# Interface swaps in a minibinder against an MmcQ/YjbR family protein

The binder covered a surface of loops and strands on a bacterial MmcQ/YjbR family DNA-binding protein, where aromatic side chains lay among lysines, an arginine and aspartates. The 69-residue minibinder met this surface with two helices and the loop between them. All structures and binding effects described here were computational predictions, not measurements.

Target sequence: MNIETVREYCLSLPLVTEDTAFGPDYILFRVYNKIFACLDLTRPDRVALKCDPDRAIALRDTYAGIDGAWHWNKRYWNDVVFDADVSDDVILQLINHSLDEVLKKLPKKTQAEYAQLR

Starting binder sequence: GLSPEEEARIVLQRAERFVEDVEDDGPEFRTTFYVDRFLRQLERFREAGEGEQERIDRAIRLLRAIKAQ

Here is the predicted structure of the unmutated complex.
Amino acid sequence: MNIETVREYCLSLPLVTEDTAFGPDYILFRVYNKIFACLDLTRPDRVALKCDPDRAIALRDTYAGIDGAWHWNKRYWNDVVFDADVSDDVILQLINHSLDEVLKKLPKKTQAEYAQLR
Amino acid sequence: GLSPEEEARIVLQRAERFVEDVEDDGPEFRTTFYVDRFLRQLERFREAGEGEQERIDRAIRLLRAIKAQ
């Protein structure tokens, strides 16, 4: 996984958009306008992903390539380093987990609508 | 390159969008690094008289309020 393959995967998901609202060095991925992933072009070896708080701790204990996100709330956000001890399949699973963490906070009607697009 | 007025407009639009994101996501969203970056950019444009000054002043006030929390 790298910047380009993460970007391509995020944009392949239903209703996902990208923008640079935090500045030109930061690519944000959103669903229903809520941020679920960030690529920091000044630290191109990783992706910032939202995570369930308890799972975030467990992942950091399990993987050397997972740590609290540098400029994000570390309770809810991990950095996942490419080409470390986290396989590409796990990175893809964590991207989907981040999307689900955002979706679960939306109205139930919106969640049901999104589930039909998957 | 962009003129200083164009740069001010773009930075202001980004800062306003960022404030909306913070309002929507609250405590799950730590933003101190980005707040400080936007404040530095907007304060420079305000001092230079570049961009829409009333909107710049409002954005600075909102960003300072976010930082104080």
């Amino acid at each position: 996984m790298n910047i380009e393959t993460v970007r391509e995967y995020c944009l392949s998901l239903p209703l996902v958009t990208e923008d640079t609202a935090f500045g030109p060095d930061y690519i944000l991925f959103r669903v229903y306008n809520k941020i679920f992933a960030c690529l920091d072009l000044t630290r191109p070896d990783r992706v910032a992903l939202k995570c369930d708080p308890d799972r975030a701790i467990a992942l950091r204990d399990t993987y050397a390539g997972i740590d609290g996100a540098w400029h994000w709330n570390k309770r809810y956000w991990n950095d996942v380093v490419f080409d470390a001890d986290v396989s590409d399949d796990v990175i893809l699973q964590l991207i989907n987990h981040s999307l689900d963490e955002v979706l679960k906070k939306l109205p139930k009607k919106t969640q049901a609508e999104y589930a039909q697009l998957r | 390159g962009l003129s200083p007025e164009e740069e001010a407009r773009i930075v202001l639009q980004r800062a306003e969008r960022f404030v909306e994101d913070v309002e929507d996501d609250g405590p799950e969203f730590r933003t101190t690094f980005y707040v400080d970056r936007f404040l530095r950019q907007l304060e420079r444009f305000r001092e230079a008289g570049e961009g829409e000054q009333e909107r710049i002043d409002r954005a600075i006030r909102l960003l300072r309020a976010i930082k104080a929390q």

Each mutant was built on the running best, initially the starting design, and its swaps were carried forward only if predicted binding improved.

## 1. F18I/E28M/R37K

Binder Phe18 lay against target Phe22, and Glu28 in the binder's loop formed salt bridges with target Lys50 and Lys105. Arg37, in the binder's second helix, bonded to target Asp25 and Tyr26. The mutant was predicted to be a weaker binder than the running best. It could not be placed reliably on the target. Lost charge pairing may have contributed, but the three effects were inseparable.

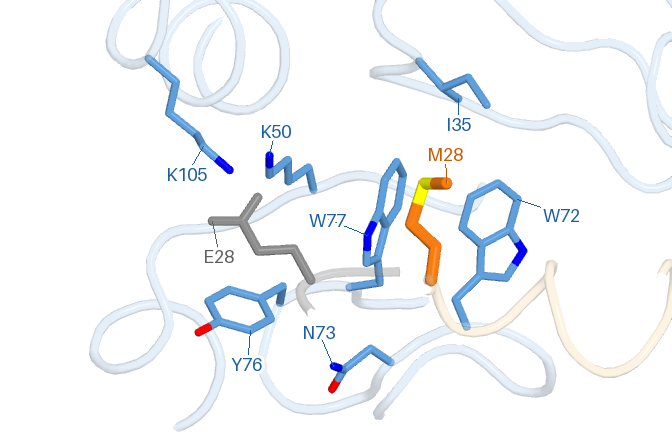
E28M overlaid on the earlier pose, with the old side chain gray, the new one orange and target residues, including Lys50 and Lys105, blue. In every panel, a dashed line is a polar contact in that particular model; only those that persist from model to model count as bonds in the text.

## 2. D21Y/D25E/E28N

In the binder's first helix, Asp21 paired with target Arg30, while binder Asp25 only grazed target Lys34. Binder Glu28 bridged the two target lysines. In the prediction, this mutant underperformed the running best by a wide margin. No dependable binding geometry emerged, plausibly in part because two acids facing basic target residues were removed together.

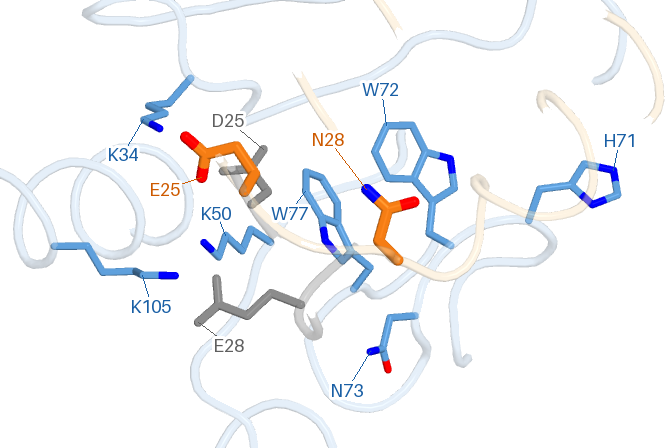
E28N and D25E overlaid on the earlier pose, near target Lys34, Lys50 and Lys105.

## 3. R30L

Arg30 in the binder's loop rested on target Trp72 and Asn73, close to the like charge of target Lys74. Incorporating R30L left predicted affinity about the same, and the swap was not kept. The leucine contacted target Phe22 and Trp72, and the loop's backbone hydrogen bonds rearranged, while binder Glu28 lost its salt bridge to target Lys50. These gains and losses may have cancelled.

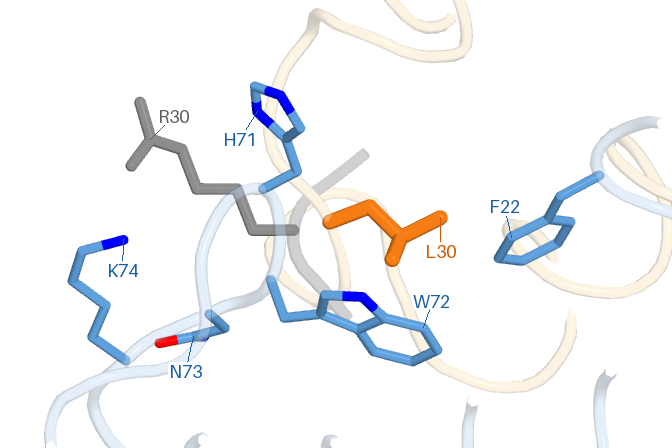
R30L with target Phe22, Trp72, Asn73 and Lys74.

## 4. R17E/F29T/F33Q

Binder Arg17, in the first helix, formed a salt bridge with target Asp19 and a hydrogen bond with target Asn33. Phe29 in the binder's loop nestled among target Phe22, Ile35 and Trp72, and binder Phe33 met target His71 from the second helix. The mutant was expected to bind far more loosely. Its position was uncertain, but reversing a paired charge and removing two aromatic rings were all plausible costs.

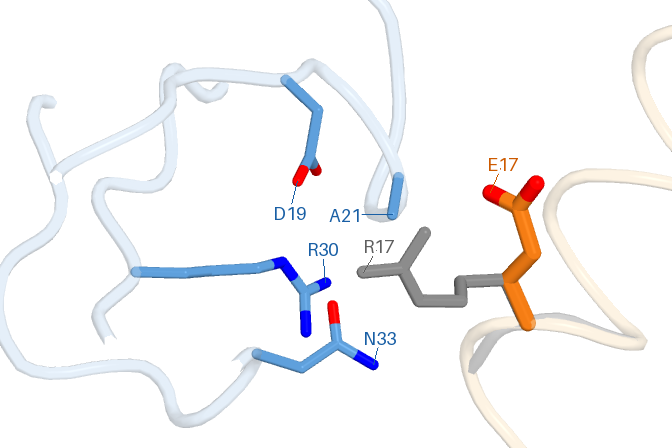
R17E overlaid on the earlier pose, with target Asp19, Ala21, Arg30 and Asn33.

## 5. F33L/F38Y

In the binder's second helix, Phe33 touched target His71 and Phe38 touched target Phe22. Together, the swaps pushed predicted binding downward. The modelled complex was too uncertain to supply new contacts. Leucine may have covered the histidine less well, or the tyrosine hydroxyl may have been ill suited to a nonpolar contact.

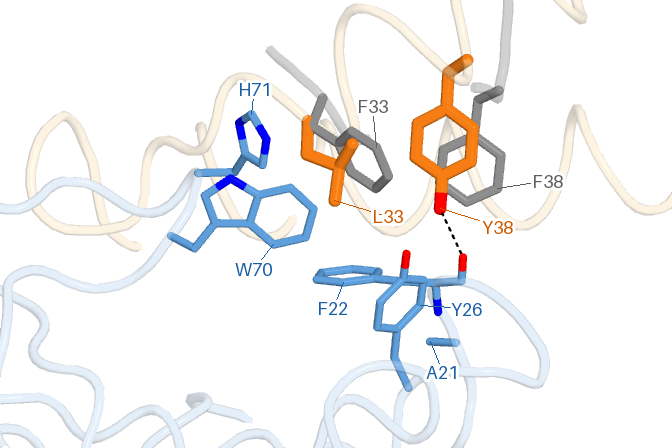
F33L and F38Y with target Phe22, Tyr26, Trp70 and His71.

## 6. D21I/F33E/Y34R

Binder Asp21 paired with target Arg30, binder Phe33 lay on target His71, and the adjacent binder Tyr34 contacted target Phe22, Tyr26 and His71. The mutant's computed affinity was far lower than that of the running best. No reliable arrangement was found. The swaps removed a salt bridge partner and put two charges where aromatic rings had met, and any of these changes could have hurt.

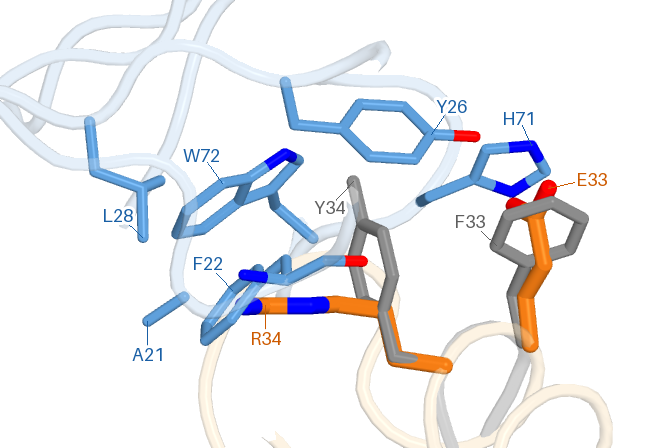
Y34R and F33E overlaid on the earlier pose, with target Phe22, Tyr26, His71 and Trp72.

## 7. D25Q

Binder Asp25, near the end of the first helix, made only marginal contact with target Lys34. D25Q was predicted to be a stronger binder and became the running best. The glutamine lay against target Lys34 and Ile35 and hydrogen-bonded to the backbone of target Asn33 and Ile35. Its longer side chain probably helped by bringing an amide within reach, since an amide can donate hydrogen bonds and a carboxylate cannot.

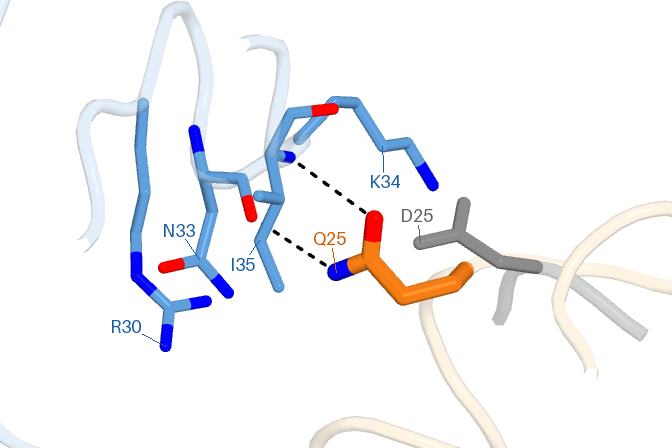
D25Q with target Arg30, Asn33, Lys34 and Ile35.

## 8. R30L/Y34L

With Gln25 in the binder, its Arg30 shared a backbone hydrogen bond with target Asn73. Binder Tyr34 touched target Phe22, Tyr26, His71 and Trp72 and hydrogen-bonded to the tryptophan. The mutant outperformed the running best in the prediction, and both swaps were carried forward.

Binder Leu30 kept the backbone bond, and Leu34 contacted only target Tyr26. Elsewhere, binder Glu28 regained a backbone hydrogen bond to target Trp77, and binder Thr31 settled against target His71. The earlier neutral result for R30L hinted that the smaller residue at position 34 let the binder seat better, but Y34L was never tested alone.

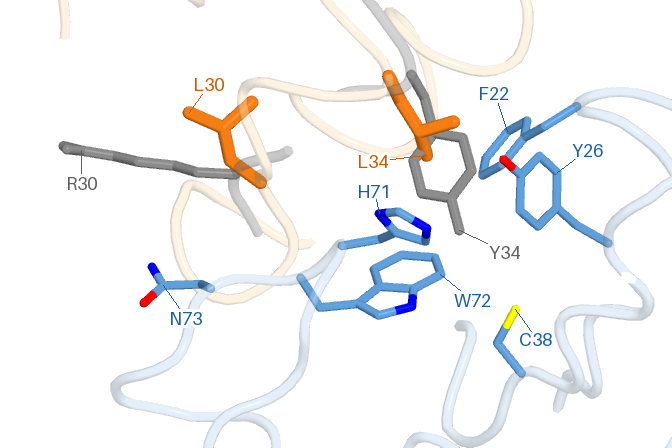
Y34L and R30L with target Phe22, Tyr26, His71, Trp72 and Asn73.

## 9. R14Y

Arg14, in the binder's first helix, rested against the target loop at Phe22 and Gly23. Incorporating R14Y reduced predicted affinity. The tyrosine spread over more of that loop, from target Ala21 to Pro24, so the contacts did not explain the decline.

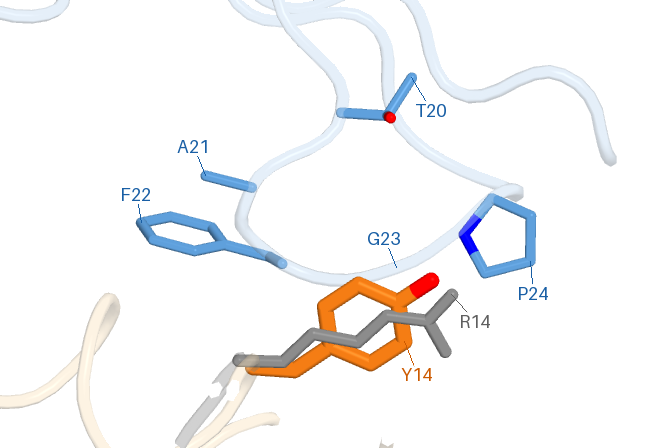
R14Y beside the target loop from Thr20 to Pro24.

## 10. R14Y/F18A/T31G

Binder Arg14 and Phe18 both touched target Phe22. Thr31, in the binder's loop, contacted target His71 and Trp72 and hydrogen-bonded to the histidine's backbone. This mutant was predicted to bind more loosely than the running best. Binder Tyr14 covered target Phe22 to Pro24, binder Ala18 still reached target Phe22, and binder Gly31 made a backbone bond to target His71. Alanine offers much less nonpolar surface than phenylalanine, but its cost could not be separated from that of R14Y.

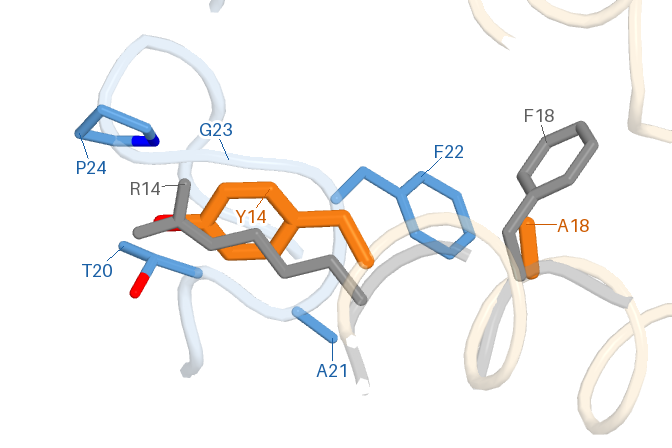
R14Y and F18A with target Ala21, Phe22, Gly23 and Pro24.

## 11. T31G

Binder Thr31 lay against target His71 and Trp72, with a hydrogen bond to the backbone of the former. On its own, T31G moved predicted binding in neither direction and was not retained. The glycine scarcely reached the target, while binder Asp24 gained contact with target Lys34. The threonine side chain therefore appeared dispensable.

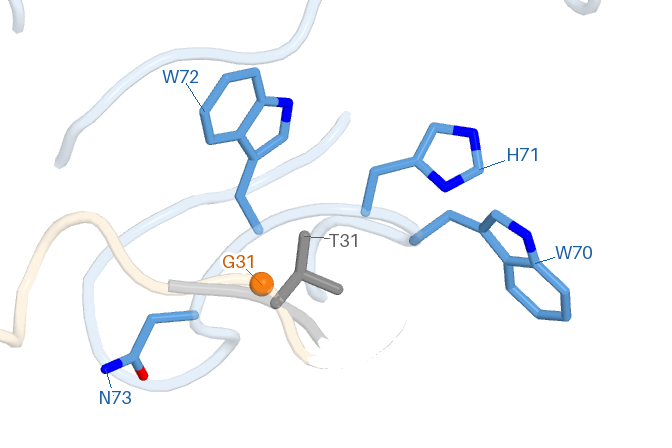
T31G beside the target loop from Trp70 to Asn73.

## 12. R37K

In the running best, binder Arg37 hydrogen-bonded to target Tyr26. The computed affinity of the R37K mutant was about the same, so arginine stayed. The lysine only brushed that tyrosine, while binder Leu34 gained contact with target Phe22 and binder Asp24 with target Lys34. The hydrogen bond presumably mattered little or was offset by the new packing.

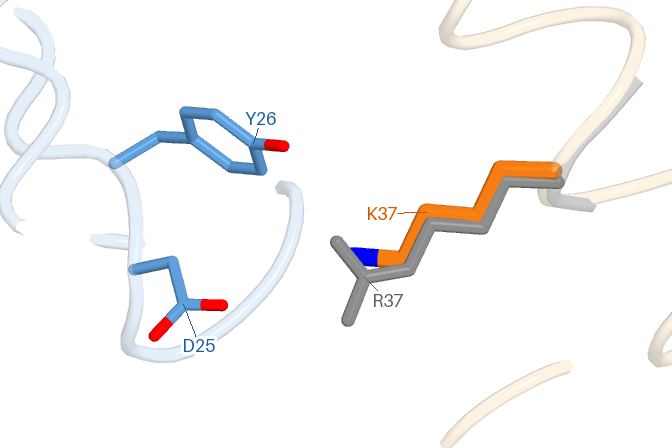
R37K with target Asp25 and Tyr26.

## 13. D21Y

Binder Asp21 lay against target Phe22 and formed a salt bridge with target Arg30. D21Y was predicted to be a far weaker binder than the running best. It had no trustworthy placement on the target. This single swap suggested that the site needed the negative charge, the small size or both, consistent with the large losses in mutants 2 and 6, which also replaced this aspartate.

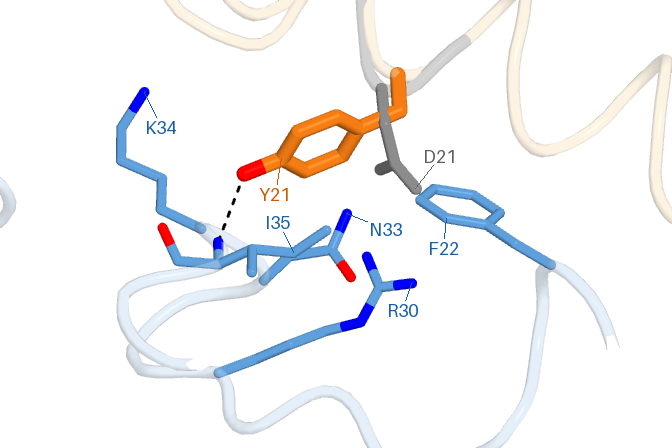
D21Y with target Phe22, Arg30, Lys34 and Ile35.

## 14. F33E

Binder Phe33 leaned on target His71 from the second helix. As modelled, F33E greatly underperformed the running best. The glutamate still contacted target Trp70 and His71, so proximity alone did not account for the result. A carboxylate is costly to remove from water and was probably a poor substitute for a nonpolar ring against these residues.

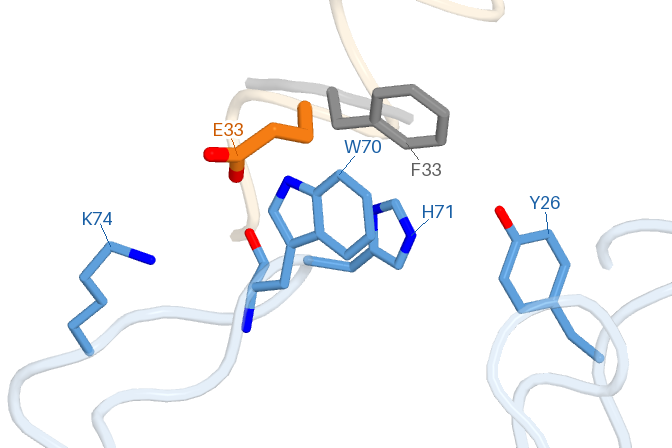
F33E with target Tyr26, Trp70, His71 and Lys74.

## 15. R14Y/L30P/T31G

Binder Arg14 touched target Phe22 and Gly23, binder Leu30 shared a backbone bond with target Asn73, and binder Thr31 met target His71 and Trp72. Incorporating the three swaps boosted predicted affinity, and this mutant became the running best.

Binder Tyr14 covered target Ala21 to Pro24, whereas binder Pro30 and Gly31 made little contact. Binder Phe29 gained packing against target Trp77 and a backbone bond to target Asn73, and binder Asp24 gained a backbone bond to target Lys34. Proline restricts the backbone and glycine permits unusual turns, so the pair may have shaped the loop favorably. Alone, R14Y had been unfavorable and T31G neutral, which pointed to the proline or to the combination, but L30P was not isolated.

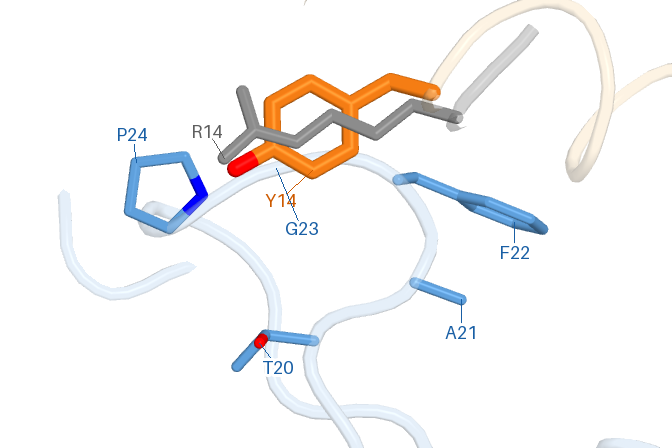
R14Y with target Thr20, Ala21, Phe22, Gly23 and Pro24.

## 16. R17N/F29D

Binder Arg17 touched target Ala21, near the like charge of target Arg30. Binder Phe29 sat among target Phe22, Ile35, Trp72 and Trp77. The mutant was expected to bind far more loosely than the running best. Binder Asn17 kept contact with target Ala21 and hydrogen-bonded to its backbone, but binder Asp29 merely grazed target Trp72. Vacating the hydrophobic pocket was the likelier cause, although neither swap was tested separately.

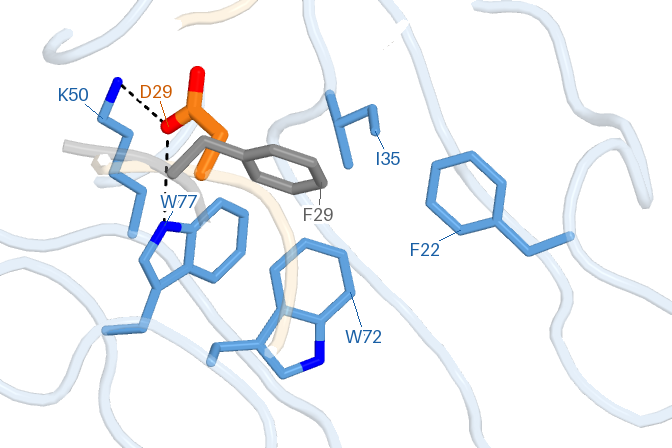
F29D with target Phe22, Ile35, Lys50, Trp72 and Trp77.

## The resulting design

Mutant 15 was the best overall and was predicted to bind far better than the starting design, with a confidently modelled interface. Relative to the start, it carried R14Y/D25Q/R30P/T31G/Y34L.

Final binder sequence: GLSPEEEARIVLQYAERFVEDVEDQGPEFPGTFLVDRFLRQLERFREAGEGEQERIDRAIRLLRAIKAQ

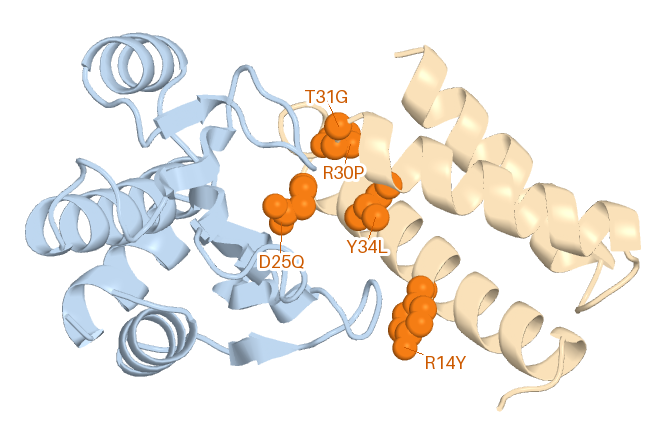
The final complex, with the target pale blue, the binder pale orange and the side chains that differ from the start as orange spheres.

## What the predictions favored

The predictions favored a nonpolar center on the binder. Its Phe29 sat among target Phe22, Ile35, Trp72 and Trp77, its Phe33 against target Trp70 and His71, and its Phe18 and Leu34 against target Phe22. Around this center, they favored a small acid at binder position 21 facing target Arg30, and a glutamine at position 25 reaching the target backbone at Ile35. Binder Glu28 paired with target Lys50 and Lys105. Single swaps supported the choices at positions 21, 25 and 33, whereas the others rested on contacts and combined swaps.

The changes to avoid were a bulky neutral residue at binder position 21 and an acid at 33, and probably also polar residues at 29, arginine at 34 and loss of the acid at 28. Position 37 tolerated lysine, and positions 30 and 31 appeared to need little side-chain contact. Binder Tyr14 was favored only together with Pro30 and Gly31, so its wider contact with the target was not in itself a sign of better predicted binding.